Interviewer: The target is a bacterial plasmid stabilization protein, with this sequence: MKIVFKESFVKRLENQLRFIAKDKPKAARKFKKDVLIKIKTIATNPYLYRKSIYFEDESIRDLIFRGYTIVYRITKKQIEVFGFVKYQEKSVD

The starting design is an 89-residue helical minibinder: MSELERRLRELLASVDEPSAARAGERRAVARGIAEDPESLYRLGQQFQLYLQMFGDPRLSEATDALGDALFRGSSPEAVRRALRRLAEQ

The two are predicted to dock like this:
């Protein structure tokens, strides 16, 4: 299944990569490689990761990677990766 | 669930429908979150994800400002200021 990266995701990821690269350019390159490899796993099993804690829609999923949440939506034609936010475990009450 | 959280969920459920009529509701939700200190970060993040998914280019700068405030762990004041900017657009 085809993966499409929305501009909003790309901007947030690029901002984080620049932040890391200021002091650790090799770590930034590795982070980018590792996160893209992780995102590719969605193409073979779109429902592999859990339902998003942010949306009441089973087609929207949260991939948690190294303290970040990558939010994507499964449509009939494609997977849309649109969200990149800090991971936050929902505190119950 | 709070009335504010319900209104946000309604926006999220209909993001694929272009609607100028929803601009008023979007602005009201942004203002409501800015004035709710208990839910500021939780609902602010959810609202920011709505804006990322919605993708309105006219909101791009304000969306980025909200995202930066939330992502950097900025003060509640910075988050509120970004939300109030969105409430004006």
């Amino acid at each position: 299944m085809k993966i499409v990266f929305k501009e909003s995701f790309v901007k947030r990821l690029e901002n984080q990569l620049r932040f890391i690269a200021k002091d650790k350019p090799k770590a930034a390159r590795k982070f980018k490689k590792d996160v893209l490899i992780k995102i590719k796993t969605i193409a073979t099993n779109p429902y592999l990761y859990r339902k998003s804690i942010y949306f009441e829609d089973e087609s929207i999923r949260d991939l948690i990677f190294r303290g970040y949440t990558i939010v994507y939506r499964i449509t009939k034609k494609q997977i849309e990766v649109f969200g990149f936010v800090k991971y936050q475990e929902k505190s119950v009450d | 669930m709070s009335e504010l959280e319900r209104r946000l969920r309604e926006l999220l459920a209909s993001v694929d429908e272009p609607s100028a009529a929803r601009a008023g509701e979007r602005r009201a939700v942004a203002r409501g979150i800015a004035e709710d200190p208990e839910s500021l970060y939780r609902l602010g993040q959810q609202f920011q994800l709505y804006l990322q998914m919605f993708g309105d280019p006219r909101l791009s700068e304000a969306t980025d400002a909200l995202g930066d405030a939330l992502f950097r762990g900025s003060s509640p004041e910075a988050v509120r200021r970004a939300l109030r900017r969105l409430a004006e657009q």

Where does it sit?

Designer: Across the target's strands, including Phe82 and Val85, between a loop carrying Tyr54 and Phe55 and a helix carrying Ser8, Lys11 and Arg12. All structures and binding effects here come from computation, not measurement.

Interviewer: Would one expect the binder substitution Gln45→Asp to weaken binding?

Designer: Yes, weaker binding is predicted. Gln45, in the binder's third helix, rests against target Val85. Aspartate is shorter and charged, which may suit that greasy neighbour poorly, but the variant cannot be placed reliably.

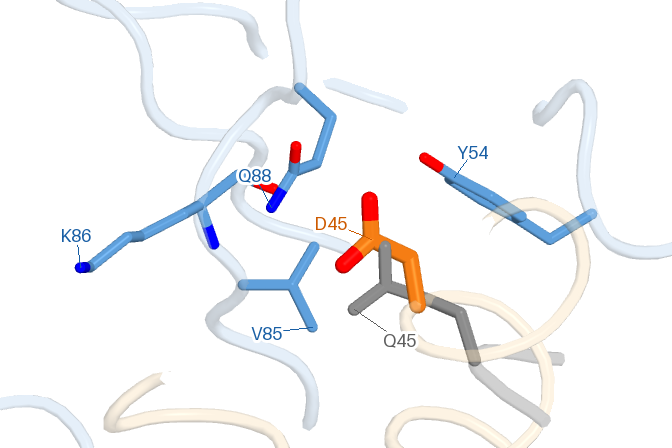
Gln45→Asp near target Tyr54, Val85, Lys86 and Gln88, with the old side chain gray, the new one orange and target residues blue. The close-ups each come from a single predicted structure, whose polar contacts are dashed; some don't hold up in repeat predictions, and the text doesn't count them.

Interviewer: Is binding gained or reduced with Arg9→Leu?

Designer: Neither; predicted binding is about the same, so the start remains the current lead. The first helix gives up its salt bridge to target Glu56 and the binder sits differently, suggesting that bridge is dispensable.

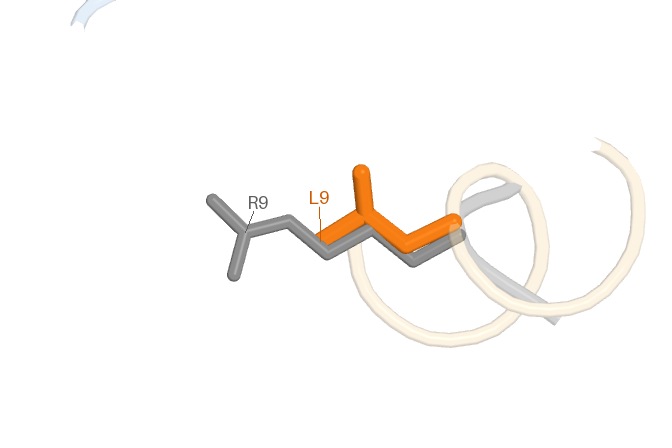
Arg9→Leu, with the old binder laid onto the new pose.

Interviewer: Imagine a version differing only by Arg9→Gly and Leu12→Gln. How would its affinity compare?

Designer: Higher, by prediction, and it becomes the current lead. Glycine loses the bridge to target Glu56. Gln12 keeps leucine's contact with target Phe55 and adds a hydrogen bond to the backbone of target Tyr54, which leucine's side chain cannot make. Binder Gln52 also gains a bond to the target's Phe82 backbone.

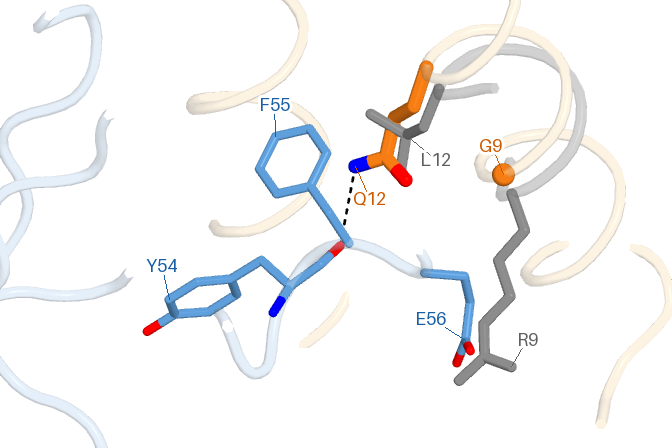
Leu12→Gln and Arg9→Gly beside target Tyr54, Phe55 and Glu56.

Interviewer: Is the Gly9→Arg variant worse at binding than the current lead?

Designer: No, it's predicted to be better, and it carries forward. The bridge to target Glu56 returns, though since leucine managed without it, the benefit may come from replacing glycine, a poor helix former. Only Leu12→Gln now separates this design from the start, so that substitution earns credit of its own.

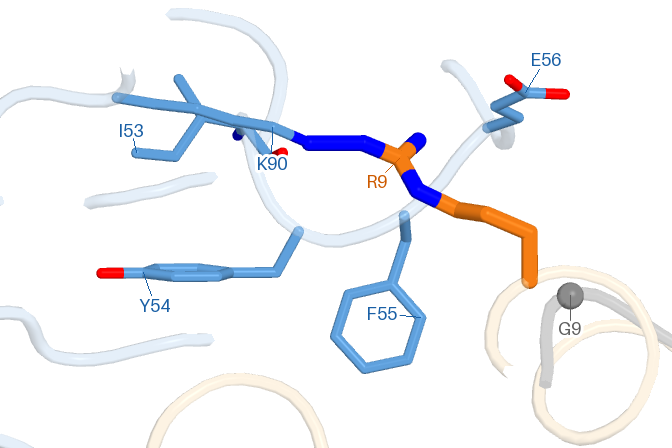
Gly9→Arg near target Ile53, Tyr54, Phe55 and Glu56.

Interviewer: Arg42→Ser with Met53→Tyr: keep or toss?

Designer: Toss; modelled binding worsens. Arg42 only grazes target Gln88, and serine makes no lasting contact. Met53 nestles among target Phe55, Ile60 and Phe82; tyrosine leaves the first two and hydrogen-bonds to target Arg73 and Glu80. Those bonds may not repay the lost hydrophobic packing, though neither substitution is tested alone.

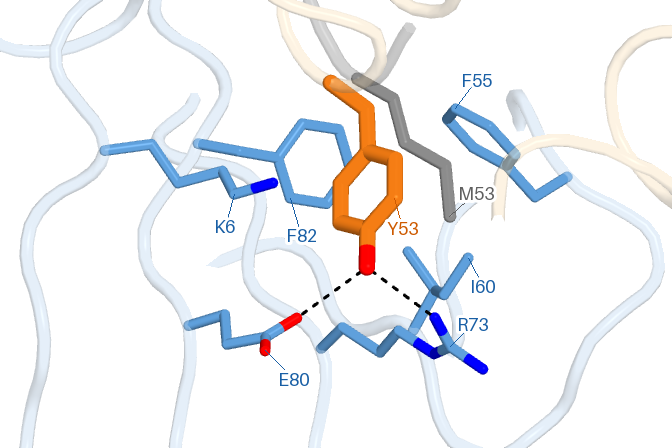
Met53→Tyr among target Phe55, Ile60, Arg73, Glu80 and Phe82.

Interviewer: Following Gly67→Glu and Phe71→Gln, how does the binder compare with the current lead?

Designer: It is predicted to bind far worse. In the fourth helix, Glu67 gains a salt bridge to target Arg12, but Gln71 loses the phenyl ring's packing against target Gln16, Tyr68, Phe84, Val85 and Lys86. The binder shifts, loosening its first helix's hold. Losing an aromatic anchor is a plausible cause, though Glu67 may contribute.

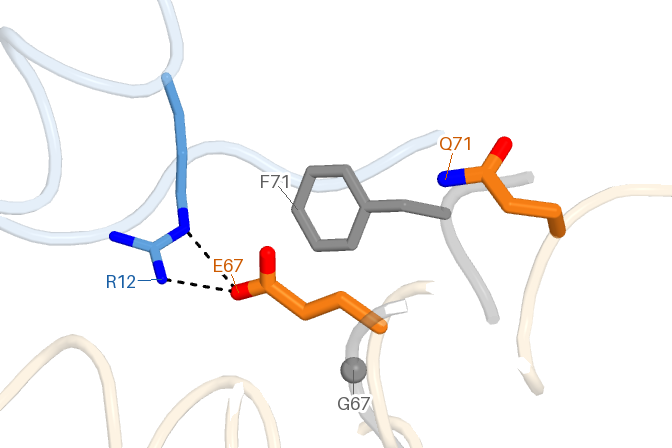
Phe71→Gln and Gly67→Glu with target Arg12, the old binder laid onto the new pose.

Interviewer: Is weaker binding expected from Ser39→Arg with Phe54→Leu?

Designer: No, better binding is expected, and both join the current lead. Loop position 39 has no stable target contact before or after. Leu54 brushes target Lys6, where phenylalanine had no lasting partner, and binder Asp64 gains a salt bridge to target Arg12. The substituted residues' own contacts don't explain the gain.

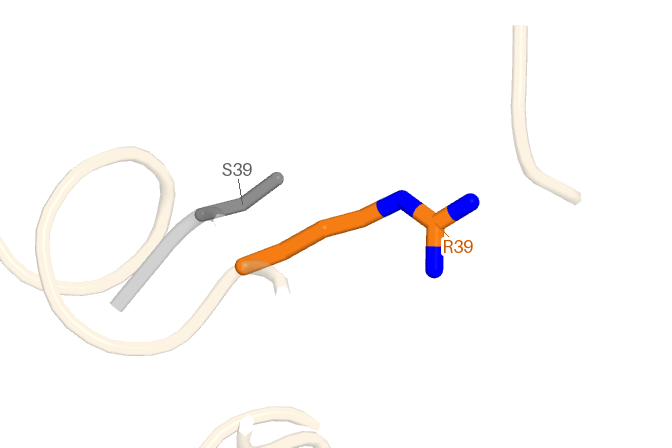
Ser39→Arg, with no target residue near enough to draw.

Interviewer: Is binding gained or reduced with Gln48→Trp?

Designer: Greatly reduced, in the prediction. Gln48 hydrogen-bonds to the backbone of target Phe84. Tryptophan instead lies against target Arg12 and Val85, while binder Leu49 loses its packing with target Val71, Gly83 and Val85. The large ring probably costs both a specific bond and its neighbour's fit.

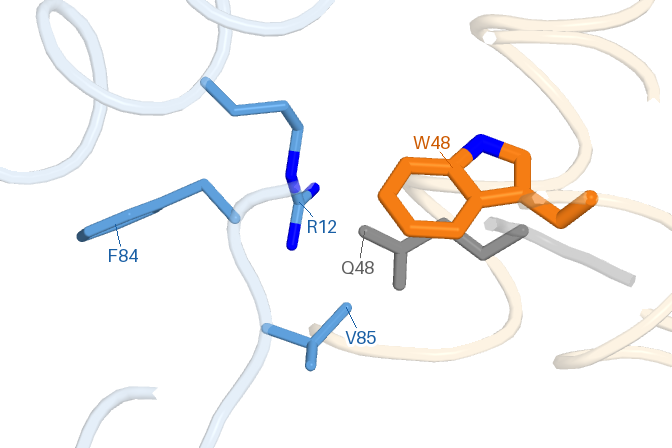
Gln48→Trp beside target Arg12, Phe84 and Val85.

Interviewer: Suppose the only difference is Tyr50→Val. How would affinity compare?

Designer: Computed affinity is much lower. Tyr50 only skims target Phe55, and valine actually packs against it, so local contacts don't explain the drop. Binder Arg9 and Met53 lose packing with target Glu56 and Arg73 respectively, hinting that tyrosine supports the binder's shape.

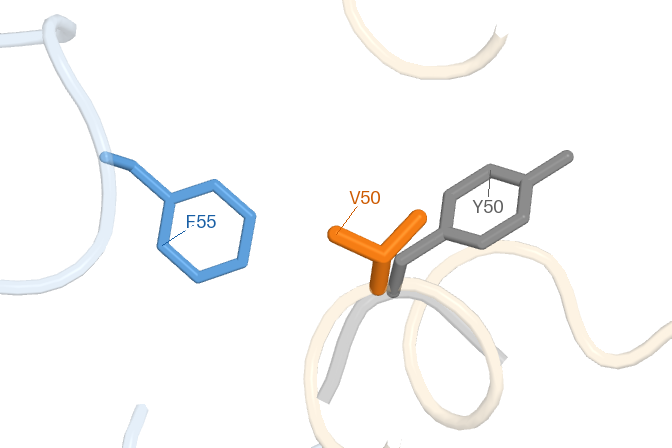
Tyr50→Val next to target Phe55.

Interviewer: Is the Gln45→Trp variant worse than the current lead?

Designer: Yes, far worse, by prediction. In the current lead, Gln45 hydrogen-bonds to target Tyr54 and Gln88. Tryptophan lies against target Val85, Lys86 and Gln88 but makes neither bond, which suggests bulk cannot replace polar contacts here.

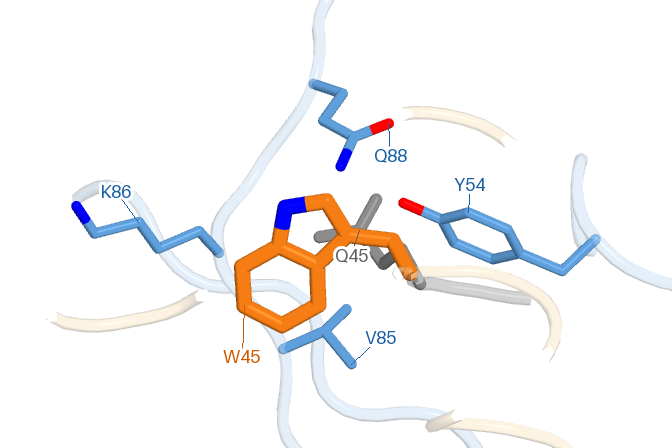
Gln45→Trp among target Tyr54, Val85, Lys86 and Gln88.

Interviewer: Arg42→Trp with Gly67→Glu: keep or toss?

Designer: Toss; binding is expected to worsen. Trp42 reaches target Ile53 and Tyr54, where arginine had no firm contact, and Glu67 again pairs with target Arg12. But binder Asp64 loses its own bridge to that arginine, and binder Gln52 its bond to the target's Phe84 backbone. The new contacts may displace more useful ones.

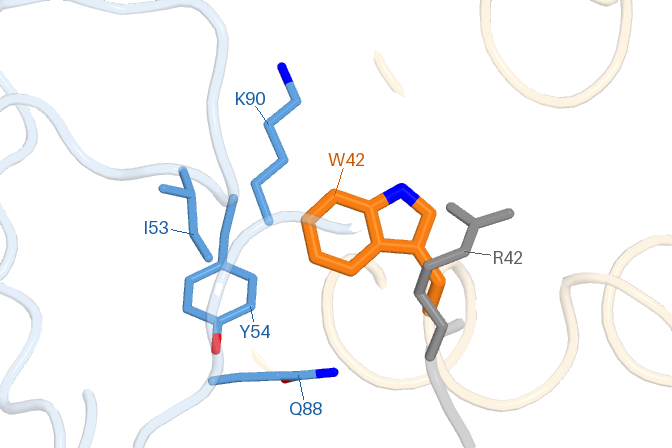
Arg42→Trp near target Ile53, Tyr54, Gln88 and Lys90.

Interviewer: Following Gln12→Leu and Asp16→Tyr, how does binding compare?

Designer: It is modelled as much worse. Neither new residue holds on to the target. Gln12's bond to the target's Tyr54 backbone and its contact with target Phe55 vanish, as does Asp16's salt bridge to target Arg73. That fits the earlier preference for glutamine at 12, although Asp16's share is unresolved.

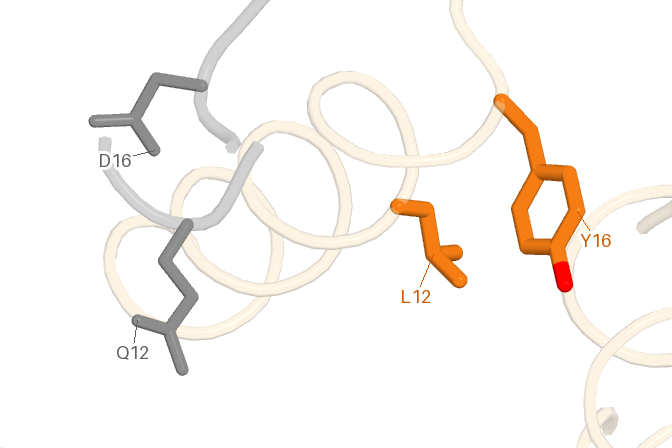
Gln12→Leu and Asp16→Tyr, with the old binder laid onto the new pose.

Interviewer: Would one expect Gln45→Trp with Arg72→Met to bind less well?

Designer: Yes, far weaker binding is expected. Trp45 again packs without glutamine's hydrogen bonds. Met72 gives up arginine's bond to target Gln16 and its contact with target Phe19. Tryptophan alone already does badly, so this says little about position 72.

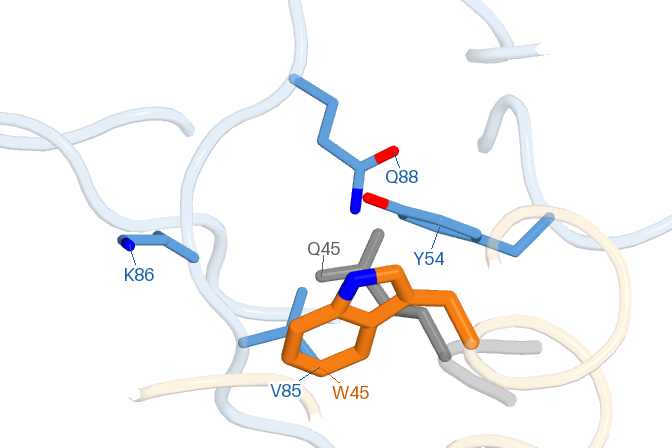
Gln45→Trp in the paired variant, near target Tyr54, Val85, Lys86 and Gln88.

Interviewer: Is binding gained or reduced with Gln52→His?

Designer: Predicted binding is sharply reduced. Gln52 hydrogen-bonds to the target backbone at Ser8, Phe82 and Phe84, tying the binder to both helix and strand. Histidine merely rests against target Ser8 and Arg12. Its rigid ring presumably cannot place donor and acceptor where the flexible amide does.

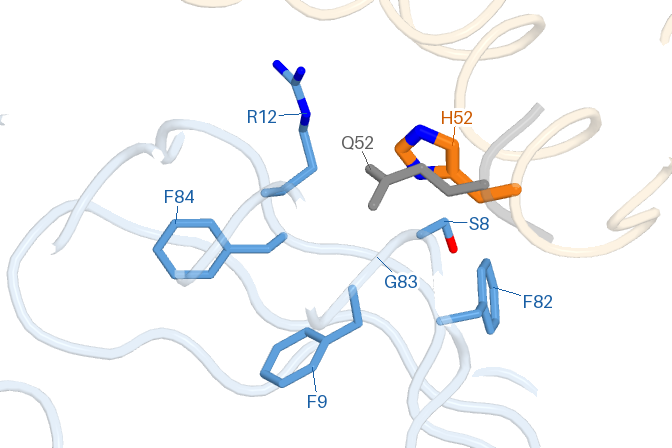
Gln52→His among target Ser8, Arg12, Phe82, Gly83 and Phe84.

Interviewer: Imagine changing only Met53→Glu. How would affinity compare?

Designer: It is predicted to be lower. Glutamate retains contact with target Phe82 but leaves target Phe55 and Ile60. It forms a salt bridge to target Arg73 while binder Asp16 loses its own, so it apparently sacrifices hydrophobic packing just to exchange one bridge for another.

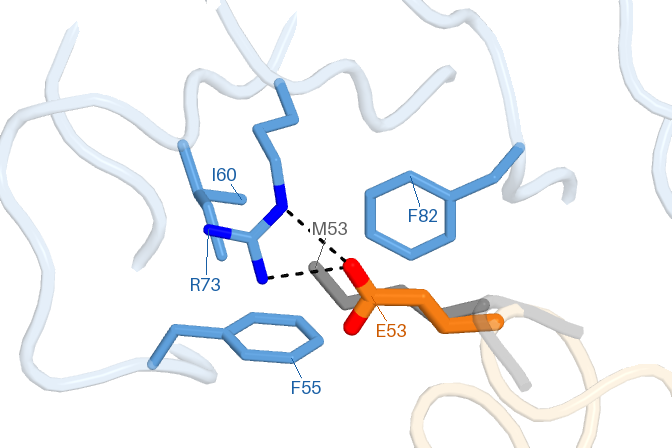
Met53→Glu among target Phe55, Ile60, Arg73 and Phe82.

Interviewer: Is the variant with Gln48→Leu and Asp64→Asn worse at binding?

Designer: Yes, far worse in the model. Leu48 touches target Val85 but, like tryptophan, lacks the bond to the target's Phe84 backbone. Neutral Asn64 loses the salt bridges to target Lys11 and Arg12, bonding to the latter through its backbone instead. Either loss could matter.

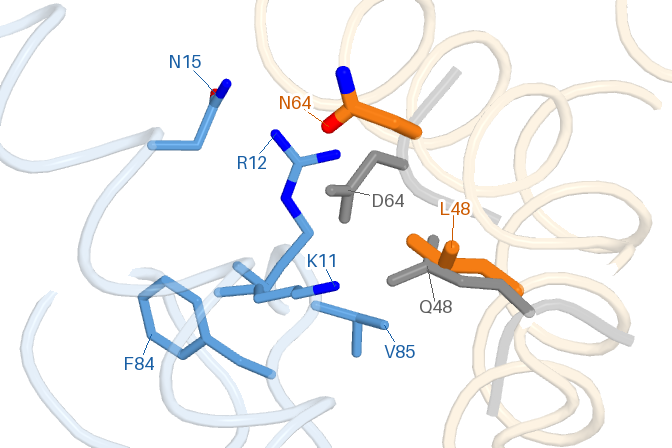
Asp64→Asn and Gln48→Leu near target Lys11, Arg12, Phe84 and Val85.

Interviewer: Gln12→Tyr with Gln52→His: keep or toss?

Designer: Toss; computed binding falls steeply. Tyr12 loses glutamine's hold on target Tyr54 and Phe55, and His52 only leans on target Ser8. Both amides' bonds to the target backbone are gone, though histidine alone also gives a large drop.

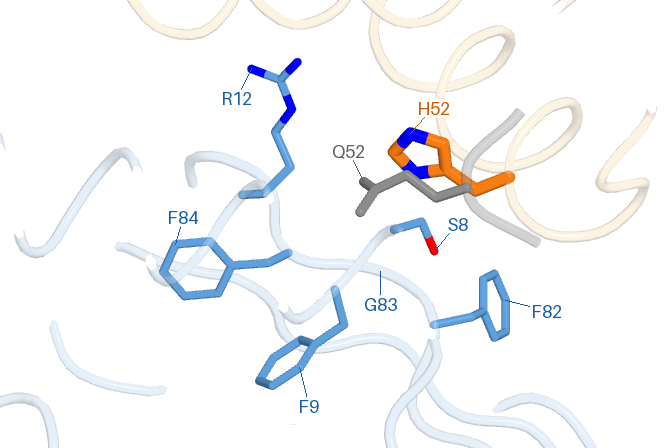
Gln52→His in the paired variant, near target Ser8, Arg12, Phe82 and Phe84.

Interviewer: Following Gln45→Arg, how does the binder compare with the current lead?

Designer: It is predicted to bind better, and takes over as the current lead. Arginine trades glutamine's bonds to target Tyr54 and Gln88 for packing against both and a hydrogen bond to the target's Val92 backbone. The binder shifts: its Tyr41 and Arg42 backbones bond to target Asp93, while its Leu49 and Gln52 shed some packing. A long, positive hydrogen-bond donor probably suits the target's acidic end in a way aspartate and tryptophan cannot.

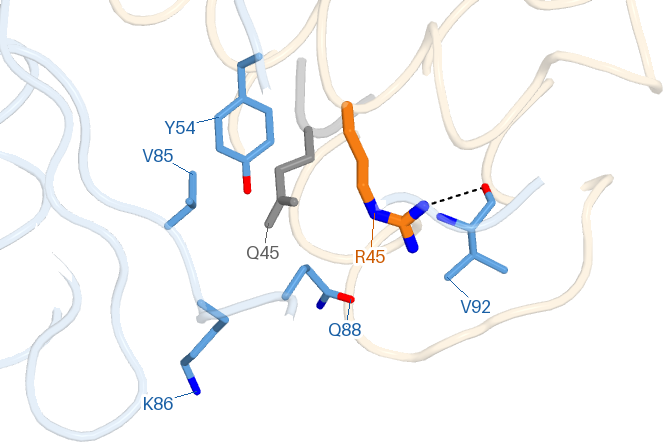
Gln45→Arg among target Tyr54, Val85, Lys86, Gln88 and Val92.

Interviewer: Is weaker binding expected from Tyr50→Ala?

Designer: Yes, much weaker binding is predicted. Both residues only graze target Phe55, yet binder Tyr41, Arg42 and Arg45 lose their hydrogen bonds to the target's tail. As with valine, the effect seems indirect, perhaps because the large ring braces the binder.

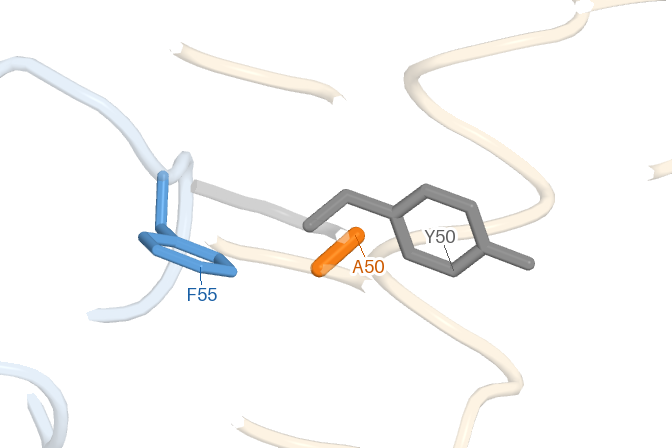
Tyr50→Ala next to target Phe55.

Interviewer: Which design comes out best overall?

Designer: The one carrying Leu12→Gln, Ser39→Arg, Gln45→Arg and Phe54→Leu. It is predicted to bind far better than the start, with a confidently modelled interface. Its sequence is: MSELERRLRELQASVDEPSAARAGERRAVARGIAEDPERLYRLGRQFQLYLQMLGDPRLSEATDALGDALFRGSSPEAVRRALRRLAEQ

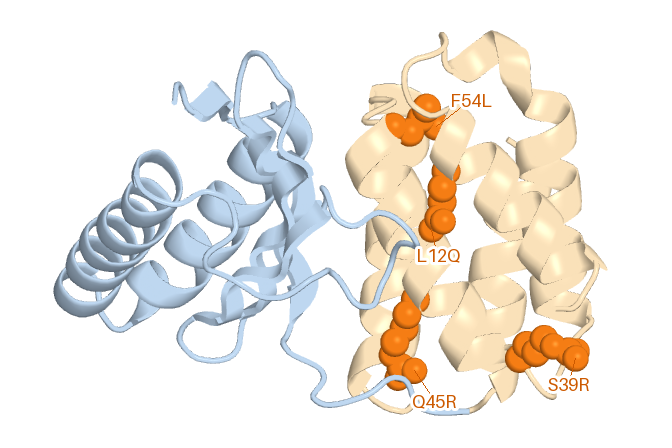
The final complex, with the target pale blue, the binder pale orange and side chains that differ from the start as orange spheres.

Interviewer: So what does this target want from a binder?

Designer: The predictions favor a hydrophobic centre surrounded by side chains that hydrogen-bond to the target's backbone. Binder Leu49 and Met53 cover the patch around target Phe55, and methionine does better at 53 than glutamate. Glutamine is favored at binder positions 12, 48 and 52, and arginine at 45, where it reaches the target's tail.

Around these, binder Arg9, Asp16 and Asp64 pair with target Glu56, Arg73 and Arg12 respectively, although position 9 also tolerates leucine. The predictions favor retaining binder Tyr50 despite its slight contact, and probably Phe71, while binder Arg39 and Leu54 are supported only as a pair.

They argue against glycine at 9, aspartate or tryptophan at 45, rings at 48 or 52, and small side chains at 50. They also disfavor adding a salt bridge when it merely takes the partner of one the binder already has.